# Side-chain substitutions in a minibinder for Brassica ENY2

The target was the transcription and mRNA export factor ENY2 from Brassica, possibly just one domain of it. Its binding site was mostly helical, with hydrophobic side chains interspersed among charged ones and a few contributions from loops.

Target sequence: MVLVESGEKENLMELVRDRLVESGWKDEMRIACREHVKKKGRKDVTVDELIRVITPKGRASVPDAVKEELLNRIQKFIQSAAL

Starting 94-residue minibinder: DLFEALDRAYAEAIRRLLERRRRRRGRRRHNNHHHHDDSAEAVAQAAIREIDEDEDPDEDERIEFVVEYLDPHEIHELIKSALIEALYRRLASQ

The predicted pose of the binder on its target:
Amino acid sequence: MVLVESGEKENLMELVRDRLVESGWKDEMRIACREHVKKKGRKDVTVDELIRVITPKGRASVPDAVKEELLNRIQKFIQSAAL
Amino acid sequence: DLFEALDRAYAEAIRRLLERRRRRRGRRRHNNHHHHDDSAEAVAQAAIREIDEDEDPDEDERIEFVVEYLDPHEIHELIKSALIEALYRRLASQ
């Protein structure tokens, strides 16, 4: 049984997305992007540069509670799939 | 194969972001993303290049793409990391 075929992938993606929205993570990333563009003083800051600069901040900003909830959910899924 | 399924989901999310962008901008004939099952990273890099090659840059659009890109990217990375950790813990308990 694969994660995609069971529908659990979509459930996990939705769970994490909802938790990140609740925490204000997206708004934090928007603010970080705008601050980077303002700091550079450039109108042509590329998406490539923004991703490179903001990704580590995005990873660091994910609440530990979200990561733990996700891990618990995957552990239960693996145990139920293993017979 | 589980990682492969996550890669496909990530690639699909990026393709949907590009399609939404193309509709919003009213771009003509922008269907040169021929895509056979490219890796998620290849799909992501093609999307980034397409936006950055735009001759008429829009700062707000670029920021919104980054935020929309980070969402599926970080979800993908979080699920992969959690899956690896869960598998490791299962093996350690054997």
């Amino acid at each position: 049984m694969v994660l995609v075929e069971s529908g659990e992938k979509e459930n996990l993606m939705e769970l994490v997305r909802d938790r990140l929205v609740e925490s204000g993570w997206k708004d934090e990333m928007r603010i970080a992007c705008r601050e980077h563009v303002k700091k550079k003083g450039r109108k042509d800051v590329t998406v490539d540069e923004l991703i490179r600069v903001i990704t580590p901040k995005g990873r660091a900003s994910v609440p530990d509670a979200v990561k733990e909830e996700l891990l618990n959910r995957i552990q239960k899924f693996i145990q139920s799939a293993a017979l | 194969d589980l990682f492969e399924a996550l890669d496909r989901a990530y690639a699909e999310a990026i393709r949907r972001l590009l399609e939404r962008r193309r509709r919003r901008r009213g771009r003509r004939r922008h269907n040169n993303h021929h895509h056979h099952d490219d890796s998620a990273e290849a799909v992501a890099q093609a999307a980034i290049r397409e936006i950055d090659e735009d001759e008429d840059p829009d700062e707000d659009e670029r920021i919104e793409f980054v935020v929309e890109y980070l969402d599926p990217h970080e979800i993908h990375e979080l699920i992969k990391s959690a899956l690896i950790e869960a598998l490791y813990r299962r093996l350690a308990s054997q």

All structures and binding effects here were computational predictions, not measurements. Each design was made from and compared with the parent sequence, meaning the best one up to that point.

## Design 1: D71L

D71L was predicted to stabilize the complex. In the binder's third helix, Asp71 had formed salt bridges with target Arg17 and Lys26. Leucine gave these up and packed against target Arg17, Leu20 and Trp25, while binder Ile63 gained contact with target Arg30. Covering the hydrophobic patch was probably worth more than the ion pairs, which must compete with water. This became the parent sequence.

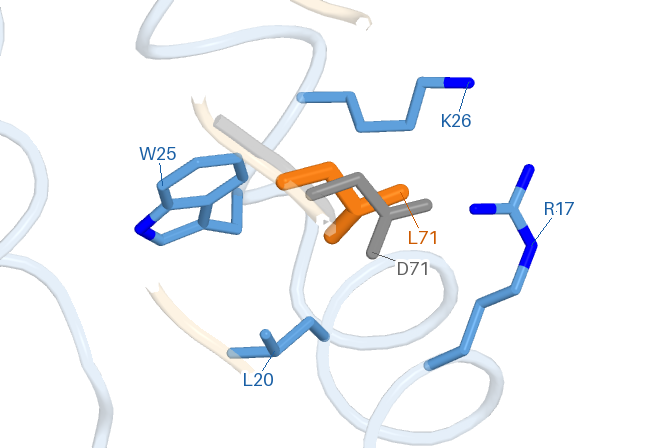
D71L beside target Arg17, Leu20, Trp25 and Lys26, with the old side chain gray, the new one orange and target residues blue. Each close-up shows one of several predicted models, with close polar atoms joined by dashes; the description keeps to bonds found in a majority of the models.

## Design 2: F3L+D56E+E59S

This combination was predicted to bind worse. Binder position 3 had no stable target contact with either side chain, and loop position 56 lost a marginal one with target Lys43. Glu59, in the third helix, had rested against target Val37 and Arg42, which the shorter serine only grazed. That lost packing was a plausible cause, though it was not tested alone. The parent sequence was kept.

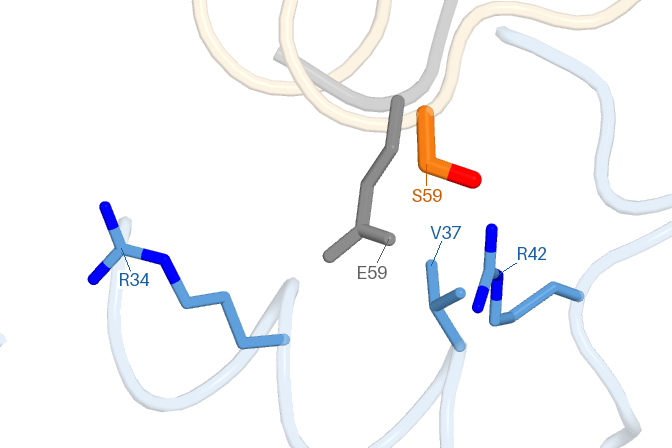
E59S with target Arg34, Val37 and Arg42.

## Design 3: E59Y

On its own, E59Y was computed to be favorable. Tyrosine only brushed target Arg42, so its direct contacts did not explain the gain. Elsewhere, binder Ala9 met target Met13 and binder Ile79 met target Val16, while binder Ile63 left target Arg30. A small adjustment across the interface may have been responsible. Tyr59 was carried forward.

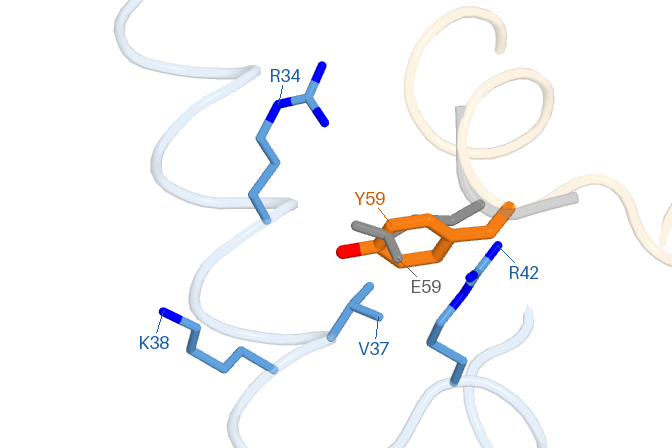
E59Y with target Arg34, Val37, Lys38 and Arg42.

## Design 4: A13S+P57A+L70V

Together these were predicted to destabilize the complex greatly. Binder positions 13 and 57 made no lasting target contact before or after. At binder position 70, leucine had packed on target Ile54, whereas valine met target Ile51. The neighboring binder Leu71 lost target Arg17 and Leu20. Weaker packing there could have mattered, as could a less helix-friendly serine or a looser loop without proline. None of the three was retained.

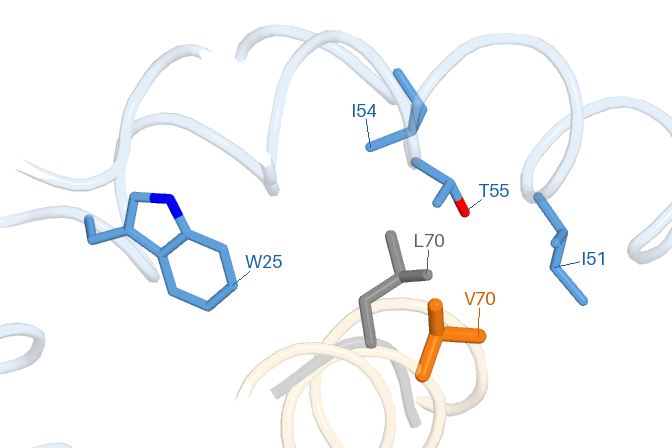
L70V with target Trp25, Ile51, Ile54 and Thr55.

## Design 5: D58T

D58T was computed to be unfavorable and was dropped. Neither side chain at this binder loop position held a target contact, so the effect was presumably indirect. Packing shifted elsewhere, with losses including binder Glu64 on target Arg30 and binder Ile79 on target Val16. Aspartate often caps the start of a helix, but so does threonine, and the cause remained unclear.

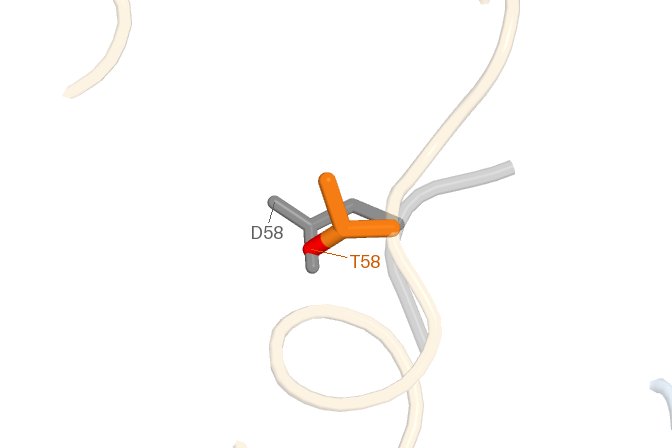
D58T, with no target residue near enough to draw.

## Design 6: L70T+I75V+R90H

Predicted binding was essentially unchanged by L70T+I75V+R90H. Binder Thr70 kept target Ile54 and added Trp25, and binder Val75 retained isoleucine's contacts with target Met13, Val16 and Arg17. Binder His90 packed on target Ile78, which arginine had only skimmed. Smaller branched side chains seemed tolerable at 70 and 75, although gains and losses could have canceled. The parent sequence stayed in place.

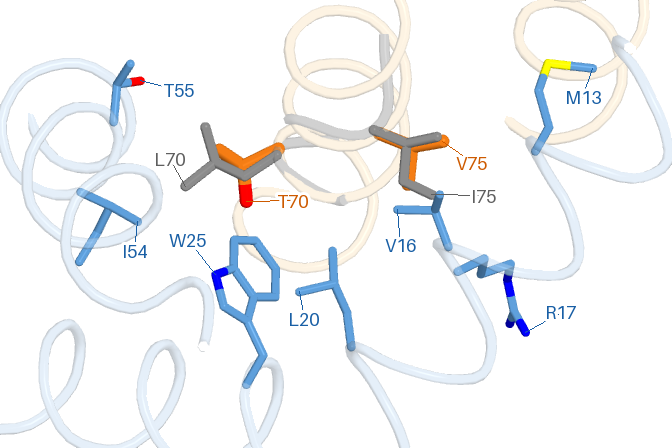
I75V and L70T with target Met13, Val16, Arg17, Leu20, Trp25, Ile54 and Thr55.

## Design 7: D60P+L70V+L87R

This design was predicted to bind better. Binder Val70 contacted target Trp25 and Ile51 as well as Ile54, and binder Tyr59 gained a hydrogen bond to the backbone of target Arg42. Binder Pro60 lost aspartate's faint contact with target Arg34, and binder Arg87 held target Ile78 more loosely than leucine had.

Proline can suit the first turn of a helix, and valine appeared to fit its hydrophobic surroundings. However, L70V had also been in design 4, so its effect could not be separated from those of its partners. All three substitutions entered the parent sequence.

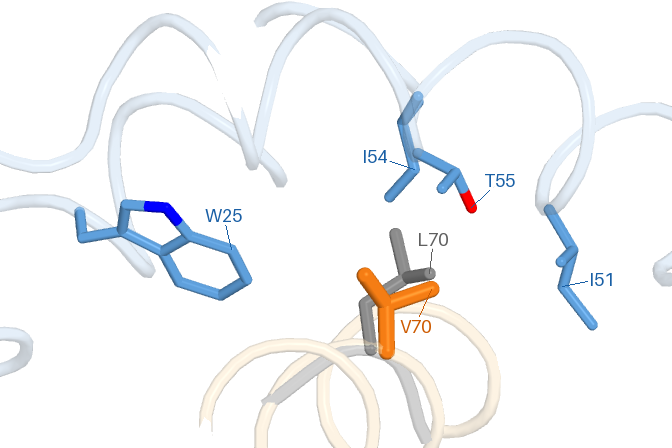
L70V with target Trp25, Ile51, Ile54 and Thr55.

## Design 8: R62I+V66A+E74M

These third-helix substitutions were predicted to destabilize the complex. Binder Arg62 had hydrogen-bonded to the backbone of target Val45, which isoleucine's side chain cannot do. Binder Ala66 kept target Leu50 but lost valine's contacts with Val47 and Ile51. Binder Met74 traded a salt bridge with target Arg59 for broader packing on Trp25, Gly58, Arg59 and Val62, while binder Glu77 took over the ion pair. The added packing apparently did not cover the losses, and the design was set aside.

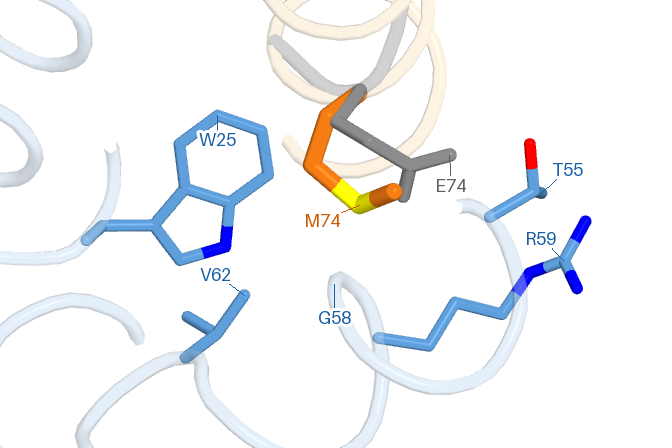
E74M with target Trp25, Thr55, Gly58, Arg59 and Val62.

## Design 9: R62I

R62I alone was predicted to bind far worse. The hydrogen bond to target Val45 disappeared, and isoleucine made only glancing contact with target Val47 and Leu50. In the binder's second helix, Asp52 lost its hydrogen bond to the backbone of target Asp48 and sat near that residue's like charge. Arginine therefore seemed to secure this whole end of the interface, and it was kept. The milder result in design 8 suggested that the other substitutions there had partly compensated.

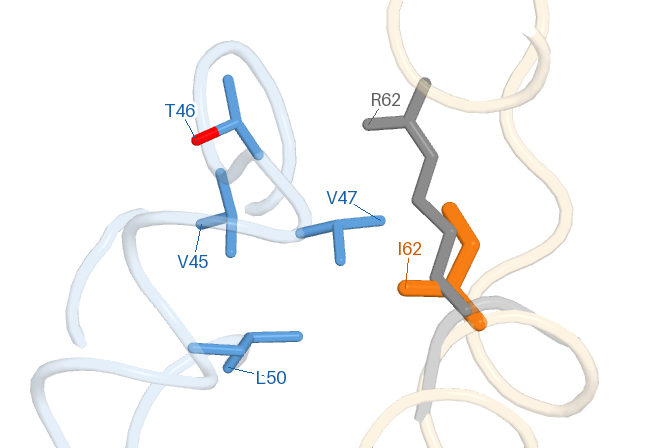
R62I with target Val45, Thr46, Val47 and Leu50.

## Design 10: P57A+E74M+I79L

The computed effect of this trio was unfavorable. Binder position 57 still had no stable target contact, and binder Leu79 touched the same target residues as isoleucine: Leu12, Met13 and Leu70. Binder Met74 again spread its packing and ceded the target Arg59 salt bridge to binder Glu77. Meanwhile, binder Val70 lost target Ile51 and binder Leu83 lost target Ile74. No single substitution could be blamed, and none was adopted.

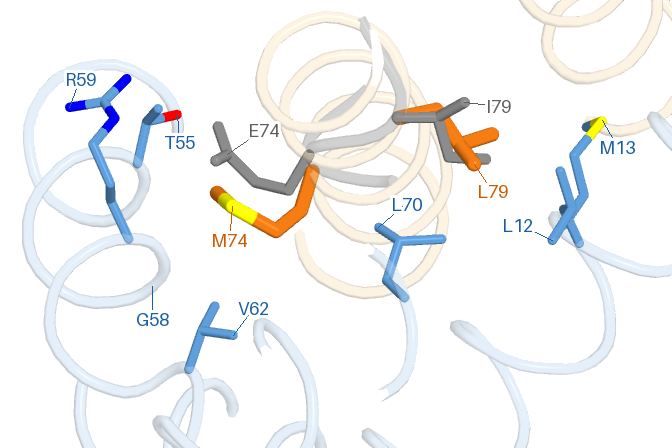
I79L and E74M with target Leu12, Met13, Thr55, Gly58, Arg59, Val62 and Leu70.

## Design 11: I51V

Trimming binder Ile51 to valine was predicted to destabilize the complex. Both side chains sat at the fringe of target Val47, and binder Leu71, some distance away, lost target Arg17. The local contacts offered little explanation, though the extra carbon may have supported the binder's second helix. Isoleucine stayed.

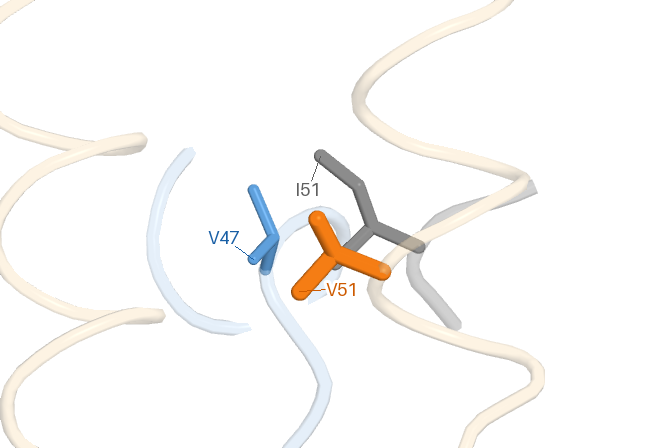
I51V with target Val47.

## Design 12: R62E

R62E was computed to be strongly unfavorable. Glutamate still packed on target Val47 but could not donate a hydrogen bond to the Val45 backbone. The binder shifted, its Ile48 leaving target Asp48 and Ile51 and its Asp52 leaving target Thr46. Since both a hydrophobic and an acidic replacement had fared badly, the missing donor was the simplest shared explanation. Arg62 remained.

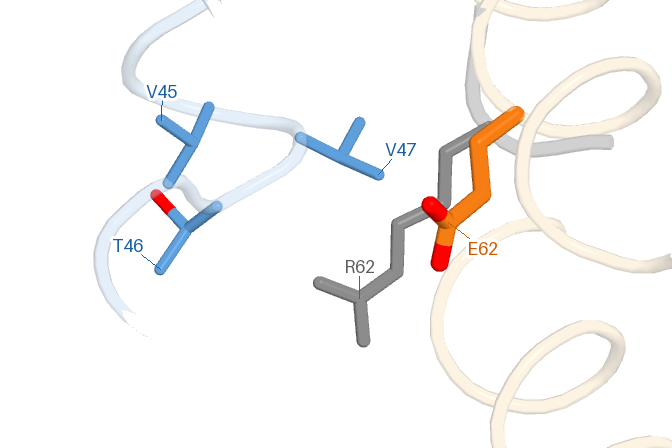
R62E with target Val45, Thr46 and Val47.

## Design 13: E68S

With E68S, the binder was predicted to bind worse. Binder Glu68 had formed a salt bridge with target Lys26, whereas the short, neutral serine made no lasting contact. Binder Val70 also lost target Ile51, and binder Leu71 lost target Arg17. The ion pair may have steadied the packing next to it, and serine's lower helix preference may have added to the cost. The parent sequence kept its glutamate.

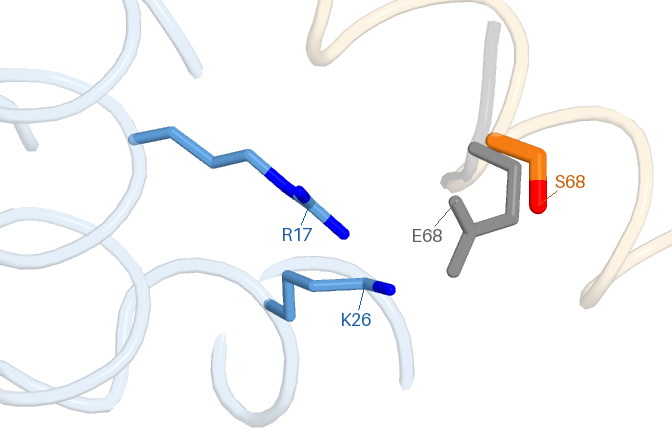
E68S with target Arg17 and Lys26.

## Design 14: A42E+D58T+I63V

A large destabilization was predicted for this combination. Binder positions 42 and 58 had no persistent target contact in either form. Binder Val63 kept target Arg30 and Cys33 but lost isoleucine's reach to Arg34, and binder Tyr59 lost target Val45. Thinner packing may have contributed, but D58T had already been unfavorable alone in an earlier parent sequence. All three were discarded.

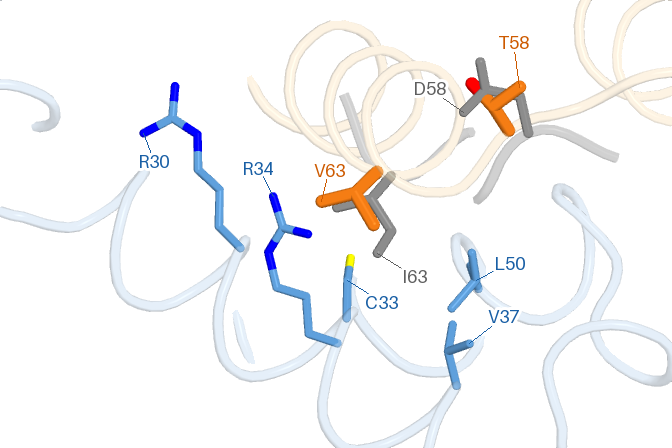
I63V and D58T with target Arg30, Cys33, Arg34, Val37 and Leu50.

## Design 15: A86L

A86L was computed to be unfavorable. Late in the third helix, binder Ala86 had packed on target Ile74, whereas leucine only grazed target Leu71 and Gln75. The binder moved and made some new contacts, but its Val66, Tyr69 and Val70 lost target Val47, Ile51 and Trp25, respectively. Leucine was probably too bulky for the original arrangement, and alanine was retained.

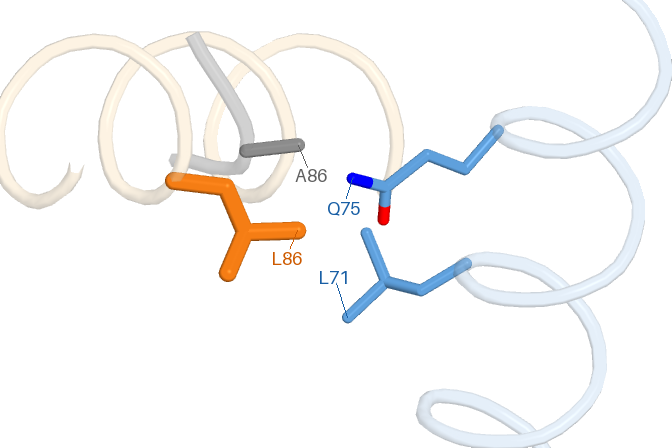
A86L with target Leu71 and Gln75, the old binder overlaid on the new pose.

## Design 16: F65G

F65G was predicted to bind much worse. Binder Phe65 had packed on target Val47, and glycine left nothing in its place. The binder repositioned, with its Ile48 losing target Val47, Asp48 and Ile51. Removing the ring likely opened a gap, while glycine may also have loosened the third helix. The parent sequence was unchanged.

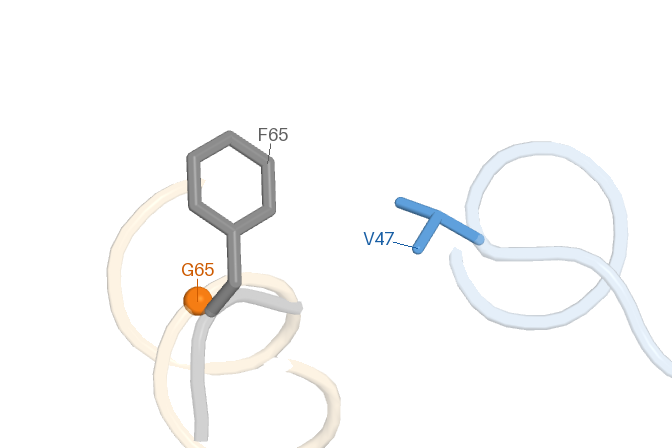
F65G with target Val47.

## What the predictions favored for ENY2

The best overall was design 7, carrying E59Y+D60P+L70V+D71L+L87R. It was predicted to bind far better than the start, with a confidently modeled interface.

Final sequence: DLFEALDRAYAEAIRRLLERRRRRRGRRRHNNHHHHDDSAEAVAQAAIREIDEDEDPDYPERIEFVVEYVLPHEIHELIKSALIEARYRRLASQ

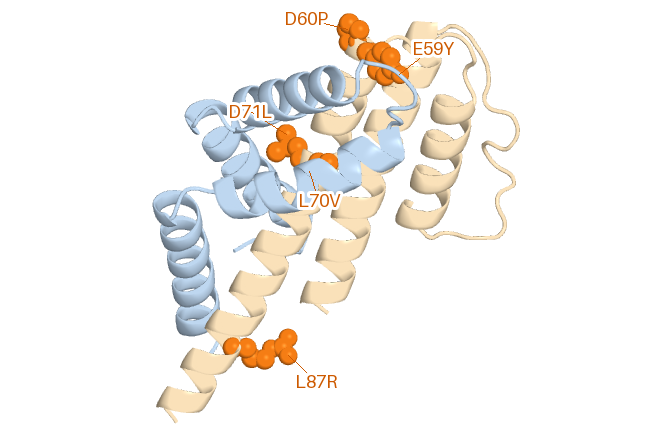
The final complex, with the target pale blue, the binder pale orange and side chains that differ from the start as orange spheres.

The binder's third helix carried most of the interface. The predictions favored leucine over aspartate at binder position 71, against target Leu20 and Trp25, and tyrosine over glutamate at 59, near target Arg42. They also favored keeping binder Phe65 on target Val47 and a small side chain at binder position 86. Binder Ile63, Val66, Val70, Ile75 and Ile79 supplied further hydrophobic packing, though none was varied alone.

Among polar contacts, the predictions most clearly favored binder Arg62 bonding to the target Val45 backbone, followed by binder Glu68 pairing with target Lys26. They argued against replacing either, stripping the ring from 65 or adding bulk at 86. Even binder Ile51 and Asp58, with little or no target contact, were better left alone in these predictions.